# Side-chain replacements in a nanobody against a MarR family regulator

The target, a bacterial MarR family transcriptional regulator: MSVRVRRVHEAPEPDDGVRVLVDRLWPRGLAKEAAQVDEWPKALTPSTELRRWYHADGGSYEEFRERYEAELAAPEAAELLDHVRELAAKGPVTLLTASKDTGHSHAAVLARLLAG

The starting nanobody (VHH): EVQLVESGGGVVQPGGSLRLSCAASGRTFSNYDMHWVRQAPGKGPEWVSSINANDGSTLYADSVKGRFTISRDNSKNTLYLQMNSLRPEDTALYYCARTFSGDLHPPHNIGRLVYSSQGTLVTVSS

The two are predicted to dock like this:
């Protein structure tokens, strides 16, 4: 199983495999034809409340990860995680985000969950 | 586990018709855009048609426009492809595929989006 995270503004690469956008909003300034996004499961994104808490109040990434994982246990999100896990079982999957710090992003949390 | 099972293939003469079905299980069918993809012997996969989860809008490859009609019945978790005026070049193994709903577009990574390993064979010959 091969899941990685890339910034959505970086050029698509053949090794990306299935390209999955995990942001709630479409990235500004990026044409859909150029992005080559294959799937856009918006229900996998953190709640607005959780995003605001993390970015405005400065909570730790570990606290964010724990709360986000709890949100992902909800039935719709869990079903979509399983869907992406099935894609990853058959070949490479790249999670895409506009976040500049991909290592401390919700996409990194998703990649970790998809590996386990 | 999600399963997509294609059926309805067979052998027909040029000009004939077939109706393919794709039965979906395991996940909420109505949330997904659905696609037909085909692969002729010795060739790479080719996108055929798509239908949007939200508004039912459709897209077709130029090679099948006017001859093929994609449809879905969400109450039966079933995708259909009505194929009319069949030609020898339509001979292929036909697969259905799904993607999570967004904007309708031809899938970019068509070989990777198939959830079924079997497909249904359509042979058009004299």
């Amino acid at each position: 199983m091969s899941v990685r995270v890339r910034r959505v503004h970086e050029a698509p690469e053949p090794d990306d495999g299935v390209r999955v956008l995990v942001d709630r909003l479409w990235p500004r300034g990026l044409a859909k034809e150029a992005a080559q996004v294959d799937e856009w499961p918006k229900a996998l994104t953190p709640s607005t409340e959780l995003r605001r808490w993390y970015h405005a109040d400065g909570g730790s990434y570990e606290e964010f990860r724990e709360r986000y994982e709890a949100e992902l246990a909800a039935p719709e999100a869990a079903e979509l995680l399983d869907h992406v896990r099935e894609l990853a079982a058959k070949g490479p999957v790249t999670l895409l985000t506009a976040s500049k710090d991909t290592g401390h992003s919700h996409a990194a949390v998703l990649a970790r969950l998809l590996a386990g | 586990e999600v399963q997509l099972v294609e059926s309805g293939g067979g052998v027909v003469q040029p000009g004939g018709s077939l109706r393919l079905s794709c039965a979906a299980s395991g996940r909420t069918f109505s949330n997904y855009d659905m696609h037909w993809v085909r692969q002729a012997p010795g060739k790479g996969p080719e996108w055929v048609s798509s239908i949007n989860a939200n508004d039912g809008s459709t897209l077709y490859a130029d090679s099948v426009k006017g001859r093929f009609t994609i449809s879905r019945d969400n109450s039966k978790n079933t995708l259909y492809l009505q194929m009319n005026s069949l030609r020898p070049e339509d001979t292929a193994l036909y697969y259905c595929a799904r993607t999570f709903s967004g904007d309708l577009h031809p899938p970019h990574n068509i070989g990777r989006l198939v959830y079924s390993s079997q497909g249904t064979l359509v042979t058009v010959s004299s």

The site combined a target loop stretch, Q36 to P41, with a helix carrying E79, H83 and L87. Beside them, strand residue V18 formed a patch with L87, G91 and P92. The nanobody initially met the helix with R27, T28 and Y32 of CDR1, while CDR3 placed F100 against target P41 and L80, and R112 on the V18 patch. Numbering is sequential along each chain, not by an antibody scheme.

All structures and binding outcomes here were predicted by computation, and none came from an assay. Each trial modified the best design so far, called the parent.

## Trial 1: R112L

Replacing R112 in CDR3 with leucine lowered predicted affinity. The arginine had lain against target V18, G91 and P92 and hydrogen-bonded to the backbone of L87, G91 and P92. A leucine side chain cannot make those bonds, which may be why the variant could not be placed reliably.

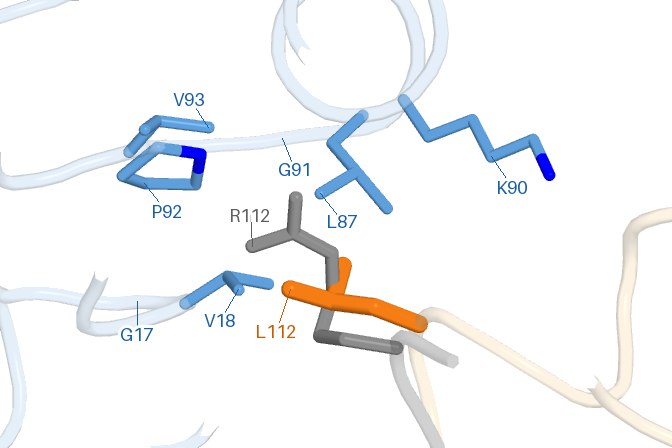
R112L near target V18, L87, G91 and P92, with the old side chain gray, the new one orange and target residues blue. The close-ups each come from a single predicted structure, whose polar contacts are dashed; the description keeps to bonds found in a majority of the models.

## Trial 2: G102P

G102P, also in CDR3, was predicted to be beneficial and was carried forward. Glycine had no persistent partner, whereas proline rested against target V37 and W40. Its ring probably supplied useful nonpolar surface and may have stiffened the loop. Elsewhere, binder T28 gained a hydrogen bond to target E79, and binder N109 lost one to G17.

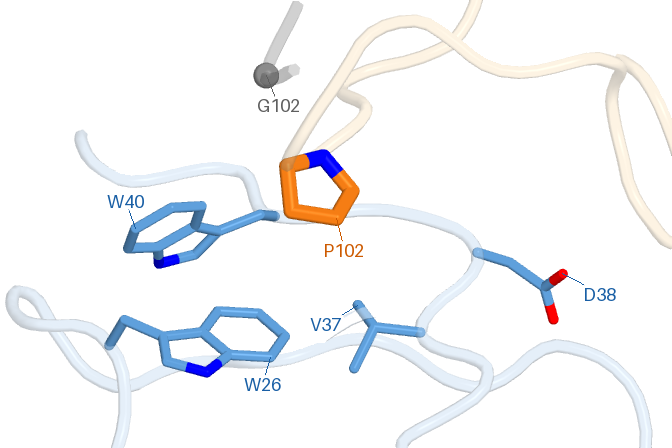
G102P beside target W26, V37, D38 and W40.

## Trial 3: R112M

With R112M, computed binding went down, so arginine stayed. No convincing bound arrangement emerged. Methionine is long and flexible but, like leucine, has no side-chain donor for the target backbone at L87, G91 and P92, suggesting that nonpolar reach alone was insufficient.

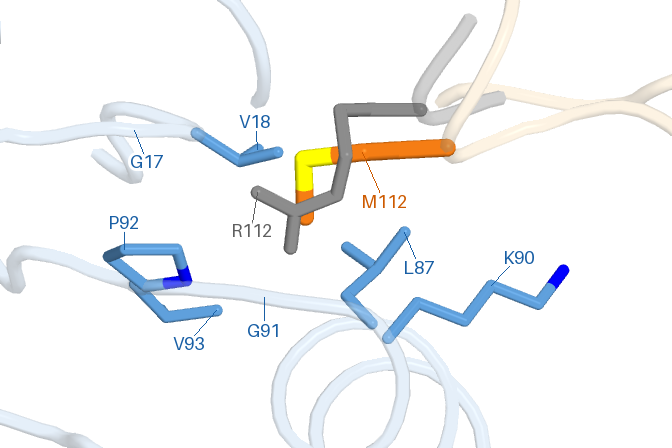
R112M among target V18, L87, G91 and P92.

## Trial 4: L104I and R112Y

The CDR3 pair L104I and R112Y outperformed the parent in silico, and both were kept. Tyrosine gave up arginine's backbone bonds but lay against target V18, D38 and L87 and hydrogen-bonded to E39. A ring tipped with a hydroxyl plausibly suited this nonpolar patch with its polar rim. Neither residue at binder position 104 held a lasting contact, although the pairing prevented crediting tyrosine alone.

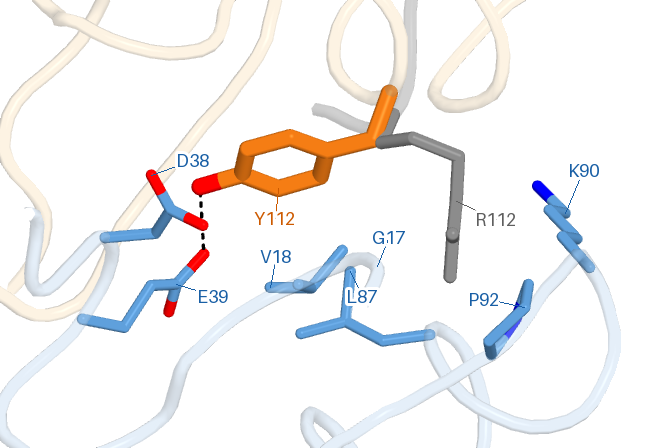
R112Y with target V18, D38, E39 and L87.

## Trial 5: Y32N and Y115R

Together, Y32N in CDR1 and Y115R at the end of CDR3 were predicted to be neutral, and neither was retained. Y32 had leaned on target H83, while the smaller asparagine only grazed E79. At 115, tyrosine's packing and main-chain bond with target K90 gave way to a hydrogen bond from arginine to the K90 backbone. Either both rings were dispensable or opposing effects cancelled.

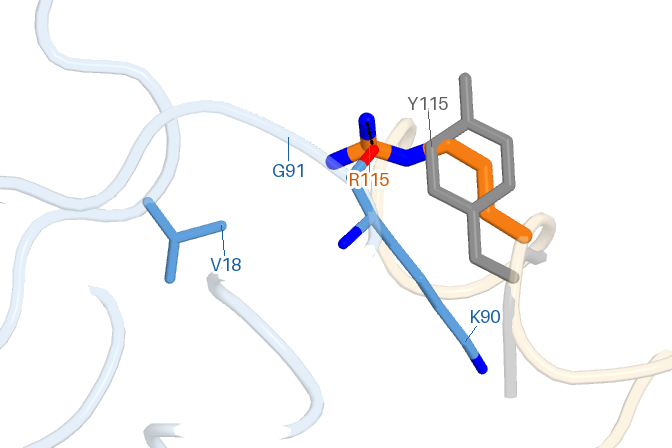
Y115R near target V18, K90 and G91.

## Trial 6: F100A

Predicted affinity was far lower with F100A in CDR3, and the parent stood. The phenylalanine had nestled against target P41 and L80 while its main chain hydrogen-bonded to E39 and W40. The alanine variant had no dependable binding geometry. Since alanine has the same backbone groups, the likely loss was the ring, which covered hydrophobic surface and perhaps held those bonds in register.

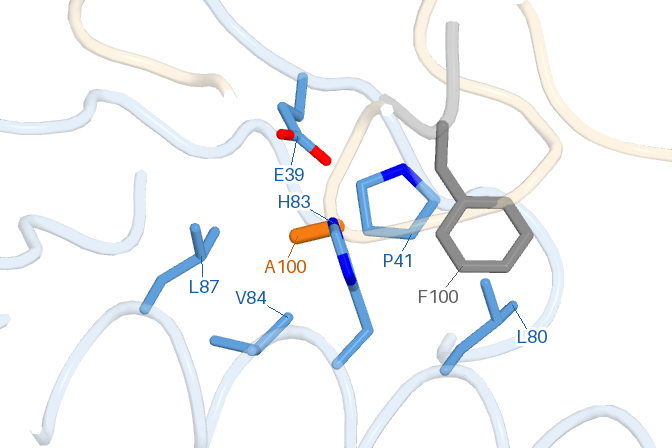
F100A laid onto the parent's pose, with target E39, P41, L80 and H83.

## Trial 7: F100N and Y115D

Combining F100N with Y115D was predicted to be strongly deleterious, and both were dropped. The parent's contacts from F100 to target P41 and L80, and from Y115 to K90, gave way to an uncertain complex. Asparagine is a poor match for hydrophobic surface, and the alanine result suggested that losing F100 could suffice. The aspartate's share remained unknown.

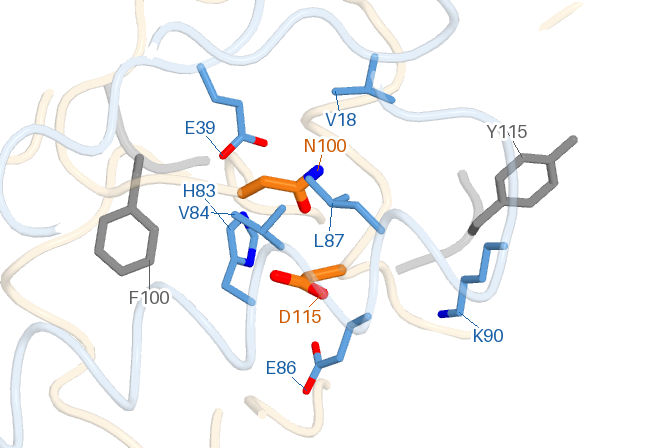
F100N and Y115D laid onto the parent's pose, near target E39, H83, L87 and K90.

## Trial 8: H108R and N109H

Computed binding went up with the adjacent CDR3 replacements H108R and N109H, giving a new parent. H108 had lacked a stable contact, but arginine reached target Q36, bonded to the V37 backbone and formed a salt bridge with D38. Histidine at 109 preserved asparagine's hydrogen bond to D38, added one to the G17 backbone and fitted against G17 and V18. Together these gains apparently outweighed losses that included the salt bridge from binder D103 to target K32 and the bond from binder Y112 to E39.

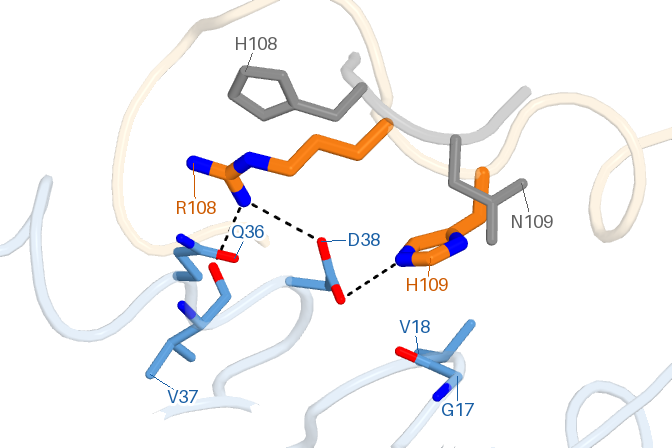
H108R and N109H by target G17, V18, Q36, V37 and D38, with the old binder laid onto the new pose.

## Trial 9: N31Q

N31Q in CDR1 was expected to enhance affinity and joined the parent. Both amides hydrogen-bonded to target E76, and the only added contact was elsewhere, between binder Y112 and target P92. The extra methylene may have eased the bond's geometry, but the contacts offered no clear explanation.

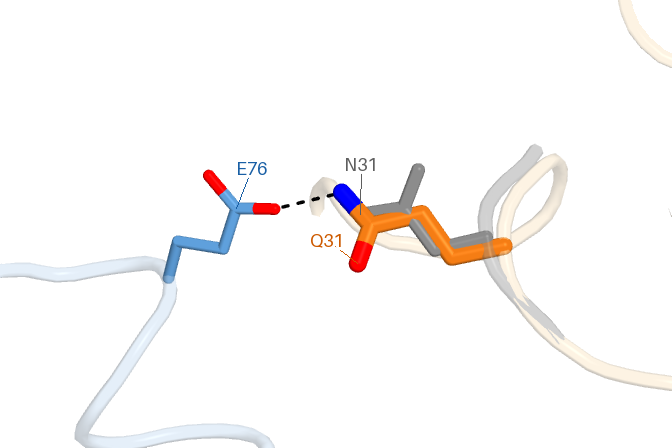
N31Q beside target E76.

## Trial 10: Y115W

The Y115W variant underperformed badly in silico and was set aside. Either ring only brushed target K90, so direct contact explained little. However, the binder's neighbouring V114 and S116 lost their hydrogen bonds to K90, and Y112 came away from target P92. The bulky, rigid indole may have disturbed this segment in a way that flexible arginine had not.

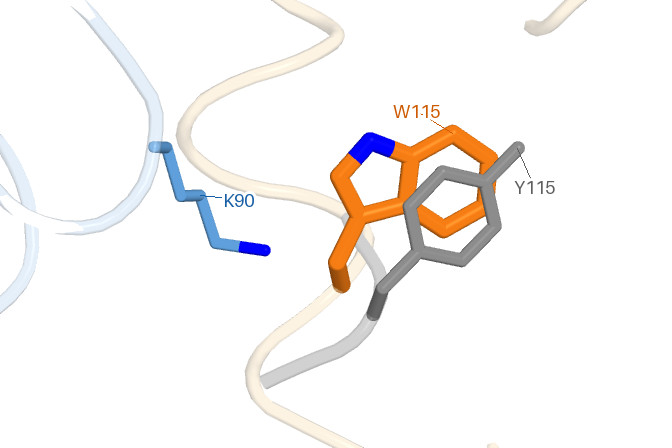
Y115W next to target K90.

## Trial 11: R27Y

R27Y in CDR1 sharply lowered predicted affinity and was not kept. Arginine had stretched along target P75 and E79, with a main-chain hydrogen bond to E79, whereas the tyrosine variant found no well-defined placement. A flexible, positive side chain may have suited this acidic part of the helix better than a neutral ring.

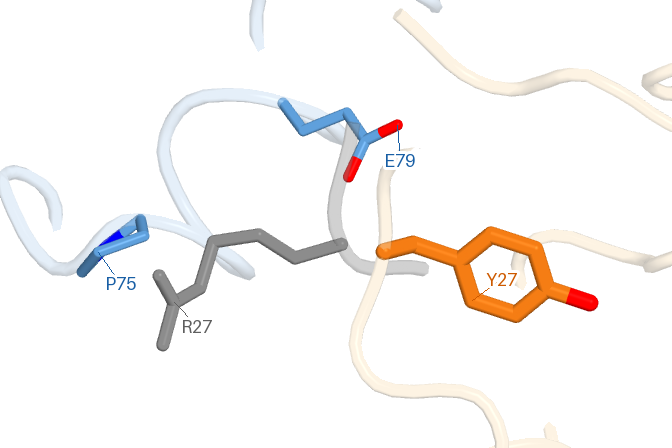
R27Y with target P75 and E79.

## Trial 12: Y112M

Y112M was expected to reduce affinity greatly, so tyrosine remained. Methionine still touched target V18, L87, K90 and G91, but lost both the packing and the backbone hydrogen bond at P92. Binder S116 also lost its bond to K90. With the earlier leucine and methionine results, this suggested that position 112 needed a hydrogen-bonding tip as well as nonpolar bulk.

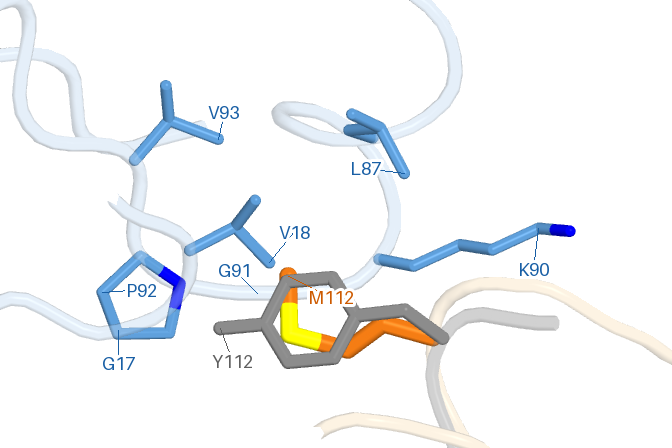
Y112M among target V18, L87, K90, G91 and P92.

## Trial 13: H109N

Restoring asparagine through H109N sent computed binding steeply down, and histidine was retained. Its packing on target G17 and V18 and its bonds to G17 and D38 dwindled to glancing contacts, while binder P102 and Y112 also lost some packing. Because R108 was unchanged, this isolated the value of histidine in this parent, probably as a ring able to pack and hydrogen-bond at once.

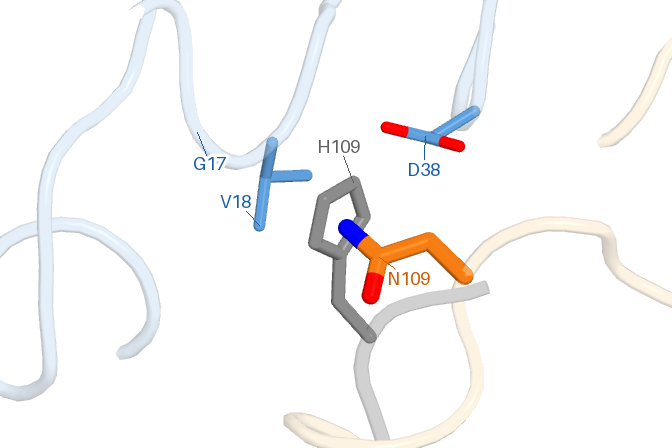
H109N near target G17, V18 and D38.

## Trial 14: P102L

P102L was predicted to be deleterious, leaving the parent unchanged. Leucine met the same target residues as proline, W26, V37 and W40, although binder Y112 lost contact with P92. The local contacts thus did not explain the drop. Proline's advantage over both glycine and leucine may have come from its restrained backbone.

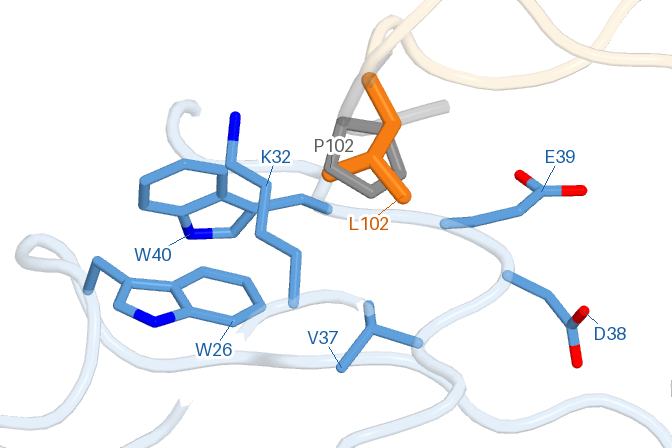
P102L against target W26, V37 and W40.

## Trial 15: T99H and V114D

With T99H and V114D in CDR3, predicted affinity was lower, and neither was adopted. Histidine kept threonine's contact with target E39 and added a bond to the D38 backbone. Aspartate exchanged valine's main-chain bond to target K90 for a bond to H83, bringing its negative charge close to E86. Binder R108 and H109 meanwhile lost their bonds to the target backbone. Charge repulsion, a displaced loop or both could have been responsible.

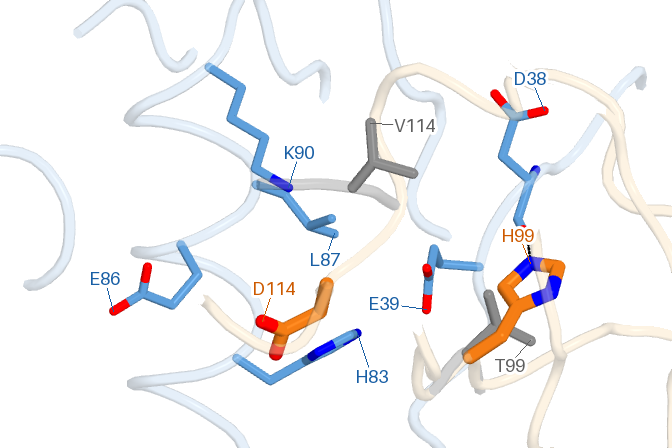
T99H and V114D near target D38, E39, H83, E86 and K90, with the old binder laid onto the new pose.

## The resulting design

The best design carried N31Q, G102P, L104I, H108R, N109H and R112Y. Its predicted affinity was far higher than that of the starting nanobody, and its interface was modelled with confidence.

Its sequence: EVQLVESGGGVVQPGGSLRLSCAASGRTFSQYDMHWVRQAPGKGPEWVSSINANDGSTLYADSVKGRFTISRDNSKNTLYLQMNSLRPEDTALYYCARTFSPDIHPPRHIGYLVYSSQGTLVTVSS

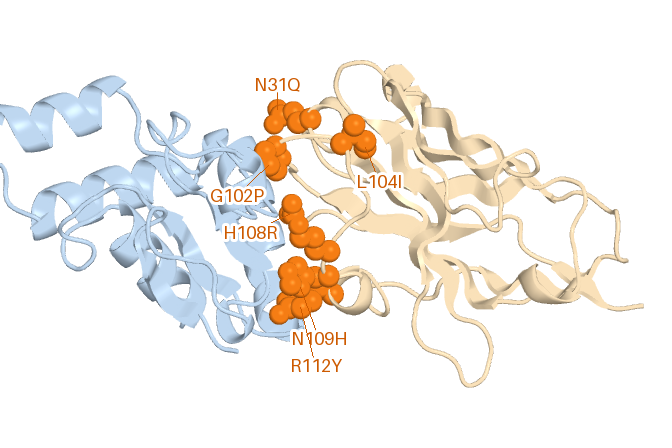
The whole final complex, with the target pale blue, the binder pale orange and side chains that differ from the start as orange spheres.

## What this target wants from a binder

The predictions favored an interface carried largely by rings in CDR3: phenylalanine at 100 against target P41 and L80, proline at 102 against W26, V37 and W40, histidine at 109 spanning G17, V18 and D38, and tyrosine at 112 covering the V18 patch and bonding to the P92 backbone. Arginine at 108 complemented target D38, although it was never tested alone. In CDR1, they favored arginine at 27 along target P75 and E79, and glutamine at 31 facing E76.

They disfavored a small side chain at binder position 100, purely nonpolar ones at 112, asparagine at 109, glycine or leucine at 102, tyrosine at 27 and tryptophan at 115. More tentatively, since it was tried only in a pair, they argued against an acid at 114 near target E86.